# Mutations in a minibinder against a DsrE family protein

An aspartate on a helix of the target, a DsrE family protein, marks the binding site. Beside it runs a long loop offering backbone groups and nonpolar side chains, with more aspartates nearby. The binder has 80 residues and meets this surface with helices 1 and 3. All structures here are modeled, so every effect on binding is a prediction rather than a measurement.

Target sequence: MKVAYIFATQRHNISYVLARMILPQLEEKRHGVEVVGMFFFEDNNYVLVDGDVIGERLRKVAEEQNILLMGCDQCCYEREIADRLMTGVPIGCFPDLYGALAGNMPDQVITL

Starting binder, which is the first working design: SRRANLRKVVNFVLAVFRQIAPEKDEAGFRAFKADPEIMQLIRNYAARYEEPDDAREFMERLQNMSLEELEELAEDLAAQ

A model of the two together, with the target as the first chain:
Amino acid sequence: MKVAYIFATQRHNISYVLARMILPQLEEKRHGVEVVGMFFFEDNNYVLVDGDVIGERLRKVAEEQNILLMGCDQCCYEREIADRLMTGVPIGCFPDLYGALAGNMPDQVITL
Amino acid sequence: SRRANLRKVVNFVLAVFRQIAPEKDEAGFRAFKADPEIMQLIRNYAARYEEPDDAREFMERLQNMSLEELEELAEDLAAQ
């Protein structure tokens, strides 16, 4: 089963759900599904800024397991971080997300 | 800036390559660049984030670029 995560609501889900649940499970290969992508709205995009401690863990897992990481372009521009995301992590909007996931579309999308 | 805009496009190409290409080497990169649907996706992205002349120049540059050269460019663009 292929899953994509959208981090849309509270930034606390980054430090709690992503950092304490999803990431350790992916790192230990016990998450139980294939994660194909993660897309970030609002303040959740700060995790993608180069140098972020949780972001660095996420980047390593994403490279190893072929997980697309993409930040919402409007959200990143508003926060003045569009130019500071980790290498290999693009900004974009829905067409970019759909295009980048083409041929590997998730079976489920979970919004957090 | 032109450098920041180029970096956005380079990051997108790397991300799409990692997502789509079954082989992550130079042969896989050549096959990736030979796919017209992928190249159109990248061209559309470049057109949104770069000025027209820069986007055109990038697409021409990309066709002549090895994977190693693309990765070196990404590192250079990440450096302050």
């Amino acid at each position: 089963m292929k899953v994509a995560y959208i981090f849309a609501t509270q930034r606390h889900n980054i430090s709690y759900v992503l950092a304490r649940m999803i990431l350790p499970q992916l790192e230990e290969k016990r998450h139980g599904v294939e994660v194909v992508g993660m897309f970030f709205f609002e303040d959740n995009n700060y995790v993608l800024v180069d140098g972020d401690v949780i972001g660095e863990r996420l980047r390593k897992v994403a490279e190893e397991q072929n997980i697309l990481l993409m930040g919402c372009d409007q959200c990143c521009y508003e926060r003045e971080i569009a130019d500071r995301l980790m290498t290999g992590v693009p900004i974009g909007c829905f067409p970019d997300l759909y295009g980048a996931l083409a041929g590997n579309m998730p079976d489920q999308v979970i919004t957090l | 800036s032109r450098r920041a805009n180029l970096r956005k496009v380079v990051n997108f190409v790397l991300a799409v390559f990692r997502q789509i290409a079954p082989e992550k080497d130079e042969a896989g990169f050549r096959a990736f660049k030979a796919d017209p649907e992928i190249m159109q996706l990248i061209r559309n992205y470049a057109a949104r984030y770069e000025e027209p002349d820069d986007a055109r120049e990038f697409m021409e540059r990309l066709q002549n670029m090895s994977l190693e050269e693309l990765e070196e460019l990404a590192e250079d663009l990440a450096a302050q």

1. F12->Y with Y49->R is predicted to improve binding. On helix 1, Y12 keeps the phenylalanine's packing against target M70 and P90, adds D96 and A100, and hydrogen-bonds to the D96 backbone. On helix 3, Y49 hydrogen-bonds to target D73 and lies against Y77 and I91, whereas R49 forms salt bridges with D73 and D96 and hydrogen-bonds to Y77. Either mutation could account for the gain, and both enter the working design.

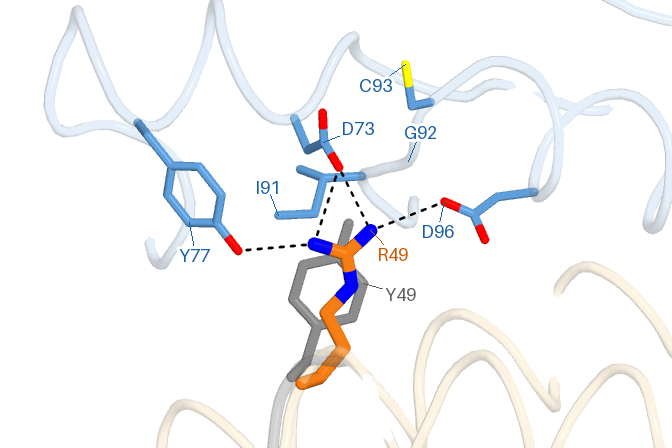
Y49->R beside target D73, Y77 and D96, with the old side chain gray, the new one orange and target residues blue. These views use one predicted model apiece and draw its polar contacts as dashes; the text goes by what most predictions agree on, which may be fewer bonds.

2. A4->S is predicted to be neutral. On helix 1, serine turns a marginal contact with target D83 into a hydrogen bond, which may merely replace one to water. Alanine stays.

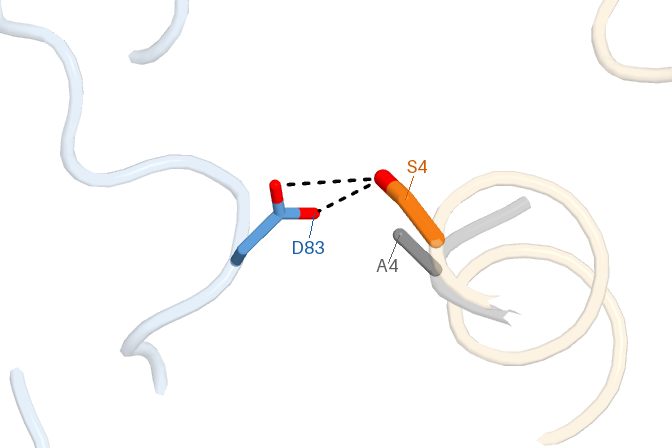
A4->S beside target D83.

3. With R7->T and R49->N, predicted affinity falls sharply. On helix 1, R7 hydrogen-bonds to the backbone of target D83 and L85, while threonine makes no lasting contact. N49 still bonds to target Y77 but loses both salt bridges. Both replacements probably lack the necessary reach or charge, and neither is kept.

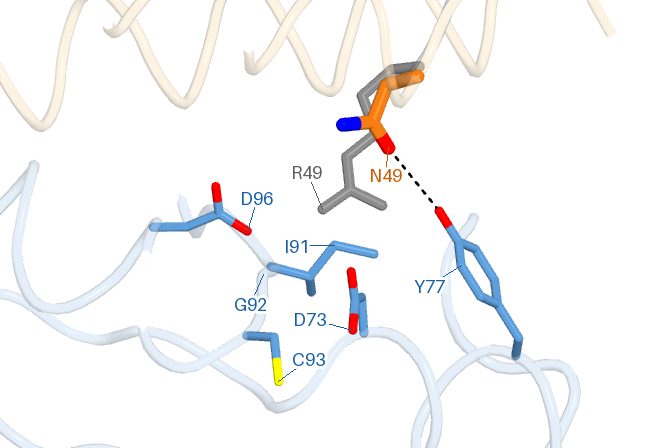
R49->N among target D73, Y77 and D96.

4. R18->N leaves predicted binding about the same. The helix 1 arginine hydrogen-bonds to the backbone of target G88, whereas asparagine only grazes A62, E63 and N66. That bond appears dispensable, but the working design is unchanged.

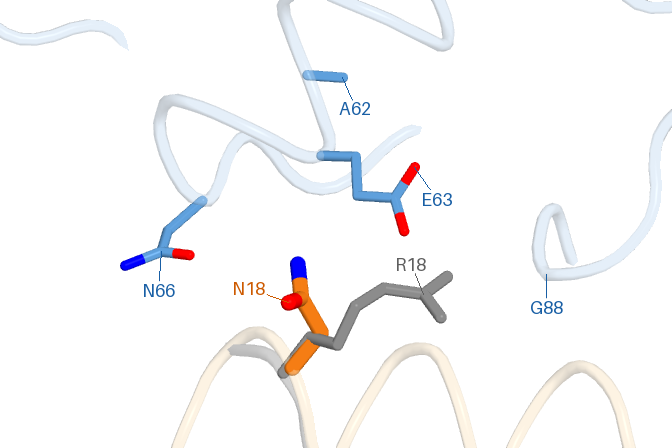
R18->N with target A62, E63, N66 and G88.

5. Y45->H is predicted to be highly deleterious. The helix 3 tyrosine hydrogen-bonds to the backbone of target I91 and rests against D96. Histidine may be too short to do both, although this candidate cannot be placed reliably on the target and its contacts are unknown. Y45 remains.

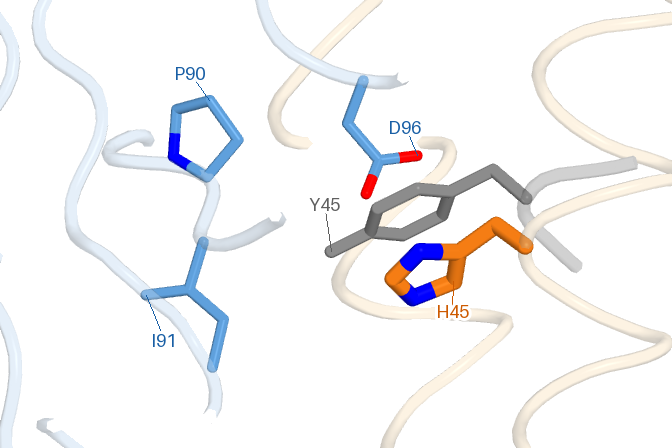
Y45->H with target P90, I91 and D96.

6. Predicted affinity rises with K8->I. The helix 1 lysine forms a salt bridge with target D83 and touches I91, while isoleucine nestles against A82, D83 and I91. Binder N11 also gains packing and a backbone hydrogen bond with target V89, although binder Q19 loses its bond to target L68. A branched nonpolar side chain seems to suit this spot better than a flexible charged one, and I8 is carried forward.

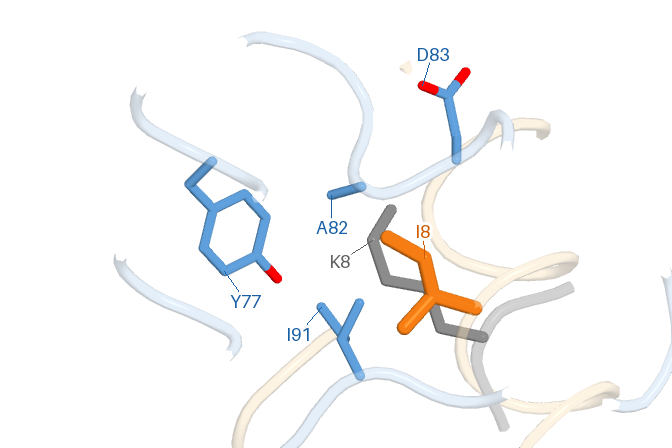
K8->I among target Y77, A82, D83 and I91.

7. A21->S is predicted to impair binding severely. The alanine sits in a binder loop with no persistent target contact, and the candidate yields no trustworthy bound arrangement. The contacts do not explain the loss, and the mutation is dropped.

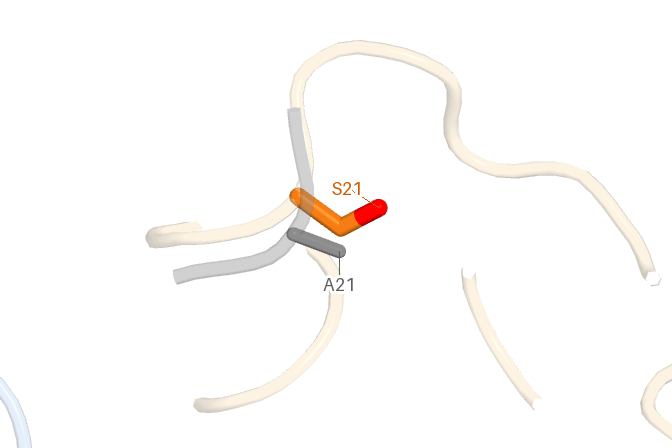
A21->S laid onto the earlier design's pose, with no target residue close enough to draw.

8. Combining A4->S and A21->S is predicted to be very harmful. Binder A4 lies against target D83 in the working design, but the candidate's placement is too uncertain to assign new contacts. A21->S is the likelier cause, since it does similar damage alone and A4->S was neutral earlier. Neither is adopted.

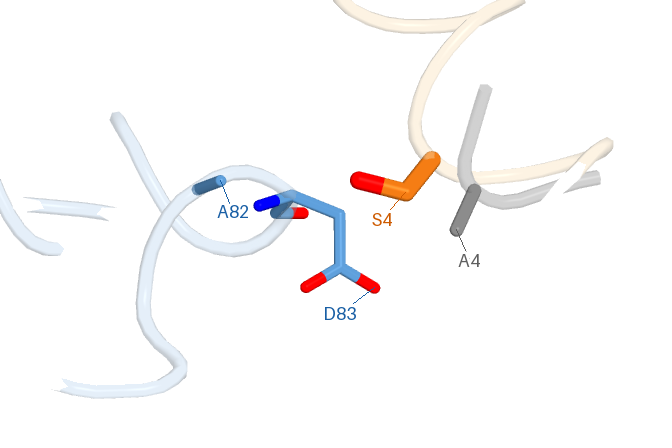
A4->S laid onto the earlier design's pose, near target A82 and D83.

9. Predicted binding is much weaker with Y12->F and R49->K. Without the hydroxyl, F12 loses the bond to the target D96 backbone and touches only P90. Lysine pairs with target D73 alone, whereas arginine's broad guanidinium group spans D73 and D96. Both conservative changes thus remove links to D96, and their effects cannot be separated. The working design stands.

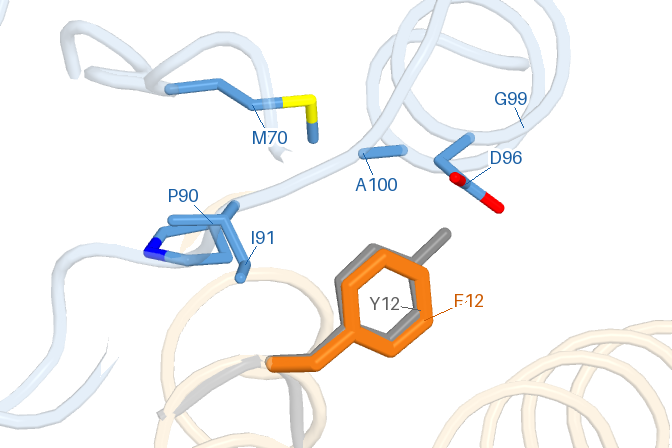
Y12->F with target M70, P90, D96 and A100.

10. A15->H with Q19->Y is predicted to be strongly deleterious. On helix 1, A15 touches target P90, while Q19 contacts target L68 and the N66 backbone. H15 adds hydrogen bonds to the backbone of target L69 and G88, and Y19 packs widely and bonds to target V36 and N104. However, binder I8 loses target D83 and binder N11 loses target V89. The larger side chains may shift the helix, offsetting their new contacts. Both are discarded.

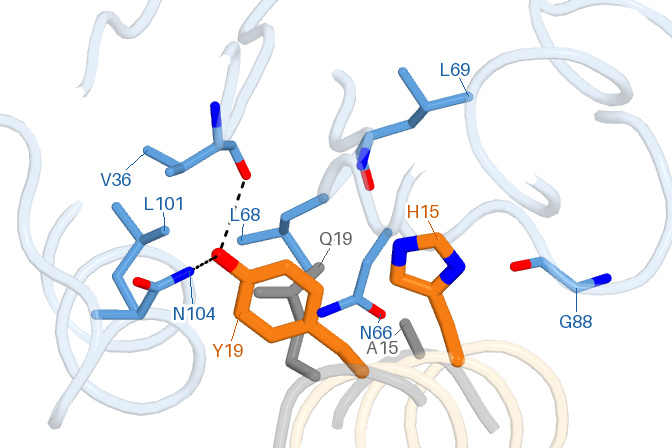
Q19->Y and A15->H with target V36, N66, L68, L69, G88 and N104.

11. R7->L and N11->M together make predicted affinity fall steeply. L7 only brushes target D83, giving up the backbone bonds to D83 and L85. M11 still lies against target T87 and V89 but lacks the asparagine's bonds to the G88 and V89 backbone. This loop appears to need polar partners, and binder R7 and N11 are retained.

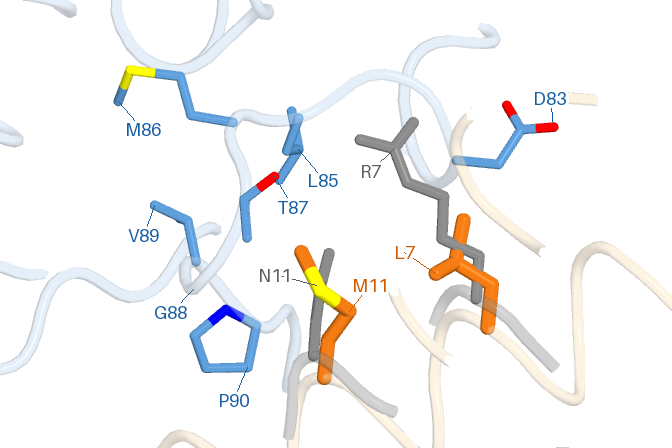
N11->M and R7->L along target D83, L85, T87, G88 and V89.

12. Y12->S with L14->V is predicted to impair binding greatly. Serine retains only a faint contact with target P90, losing the ring's packing and the D96 backbone bond. At binder position 14, both leucine and valine touch target G88. The contacts point to position 12, though the pair does not isolate it. Neither mutation is kept.

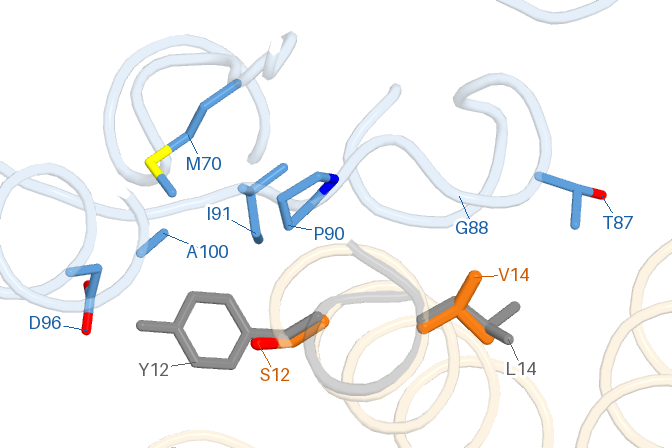
Y12->S and L14->V with target M70, G88, P90, D96 and A100.

13. E68->K is predicted to be harmful. Neither side chain at this helix 5 position engages the target steadily. Binder I8 loses its contact with target D83 and binder N11 its bond to target V89, but nothing at the mutated position explains why. E68 stays.

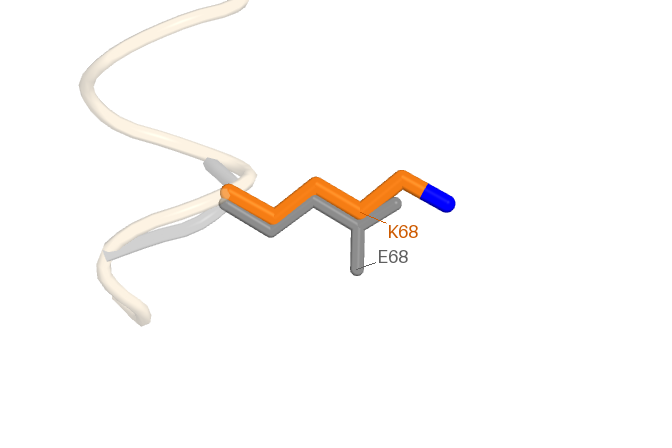
E68->K, with no target residue near enough to show.

14. I20->K is predicted to be beneficial. At the end of helix 1, isoleucine scarcely reaches target G99 and A102, whereas lysine hydrogen-bonds to the backbone of both and lies along A100. Its amino group plausibly satisfies free carbonyls where the target helix ends. K20 joins the working design.

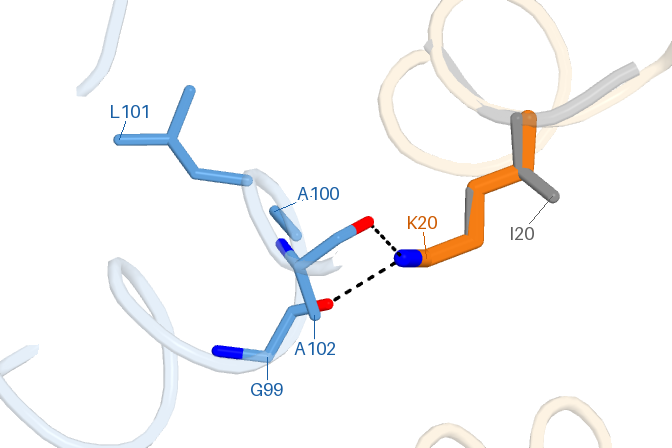
I20->K beside target G99, A100, L101 and A102.

15. With Y45->K, predicted binding is far weaker. Lysine keeps the tyrosine's bond to the target I91 backbone and its packing against D96, and even adds a salt bridge to D96. Yet binder A4 and I8 lose contact with target D83, and I8 also with target A82. Taken with the histidine result, this suggests that tyrosine's combination of length and rigidity helps seat the binder. Y45 is retained.

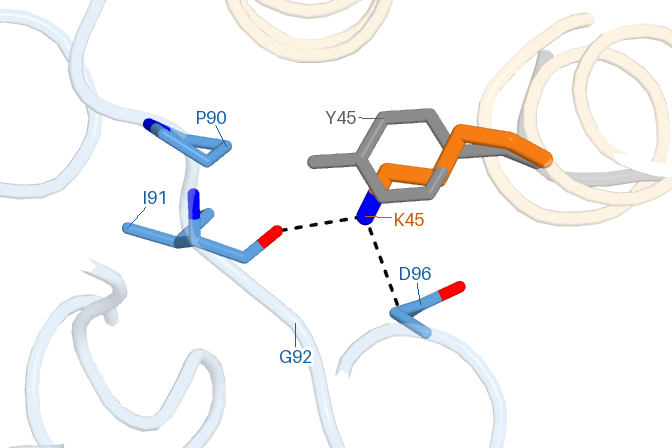
Y45->K with target P90, I91, G92 and D96.

16. Predicted affinity falls with K20->V and R49->K. The valine side chain cannot hydrogen-bond to target G99 or A102 and only skims the latter. K49 keeps the salt bridge to target D73 but loses D96 and Y77. Either loss could contribute, and the candidate is set aside.

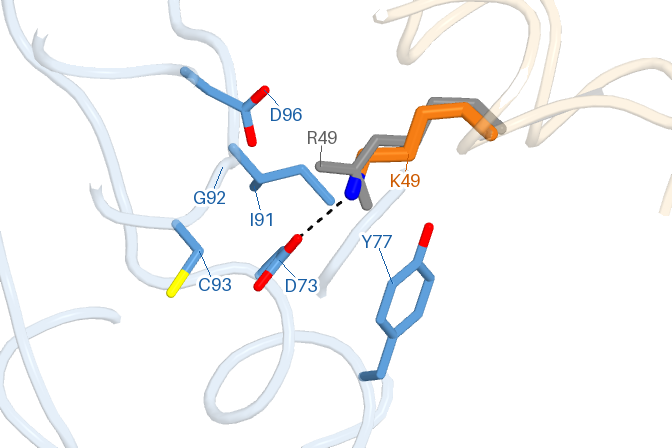
R49->K among target D73, Y77 and D96.

17. K24->Q is predicted to be harmless but brings no gain. This binder loop lysine has only a glancing contact with target N66, and glutamine has no stable one. Binder Q19 also loses its bond to the N66 backbone, apparently at little cost. K24 stays.

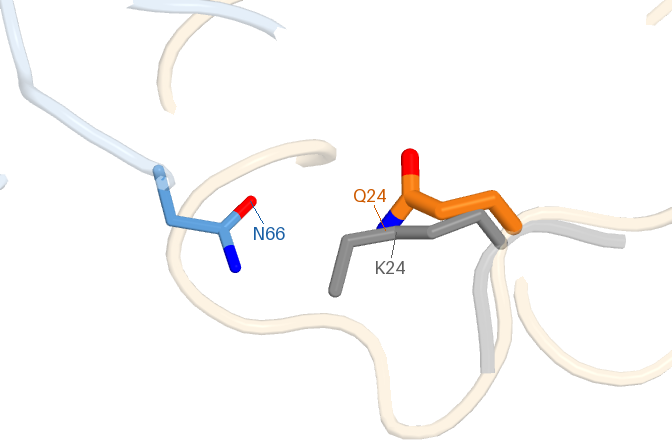
K24->Q near target N66.

The best design overall is candidate 14, which carries K8->I, F12->Y, I20->K and Y49->R. Its predicted binding is far stronger than that of the starting binder, and its interface is modeled with confidence.

Final sequence: SRRANLRIVVNYVLAVFRQKAPEKDEAGFRAFKADPEIMQLIRNYAARREEPDDAREFMERLQNMSLEELEELAEDLAAQ

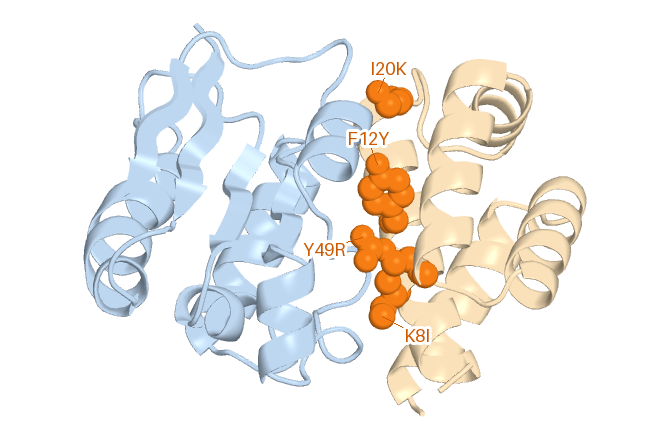
The final complex, with the target pale blue, the binder pale orange and side chains that differ from the start as orange spheres.

Against this target, the predictions favor side chains that hydrogen-bond to exposed backbone. On binder helix 1, these are arginine at 7 for target D83 and L85, asparagine at 11 for target G88 and V89, tyrosine at 12 for target D96, and lysine at 20 for target G99 and A102. The Y12 ring also covers target M70 and P90, while a branched nonpolar residue at 8 fits against target A82 and I91. On helix 3, the predictions favor tyrosine at 45 for the target I91 backbone and arginine at 49 to span target D73 and D96. Single mutations support the choices at 8, 20 and 45, whereas those at 7, 11, 12 and 49 rest on paired changes.

The predictions disfavor shortening these side chains or removing their polar groups, enlarging 15 and 19 together, and introducing serine at 21 or lysine at 68. Binder positions 4, 18 and 24 tolerate the replacements tried. Added contacts do not by themselves raise predicted affinity, particularly when existing ones along the target loop are lost.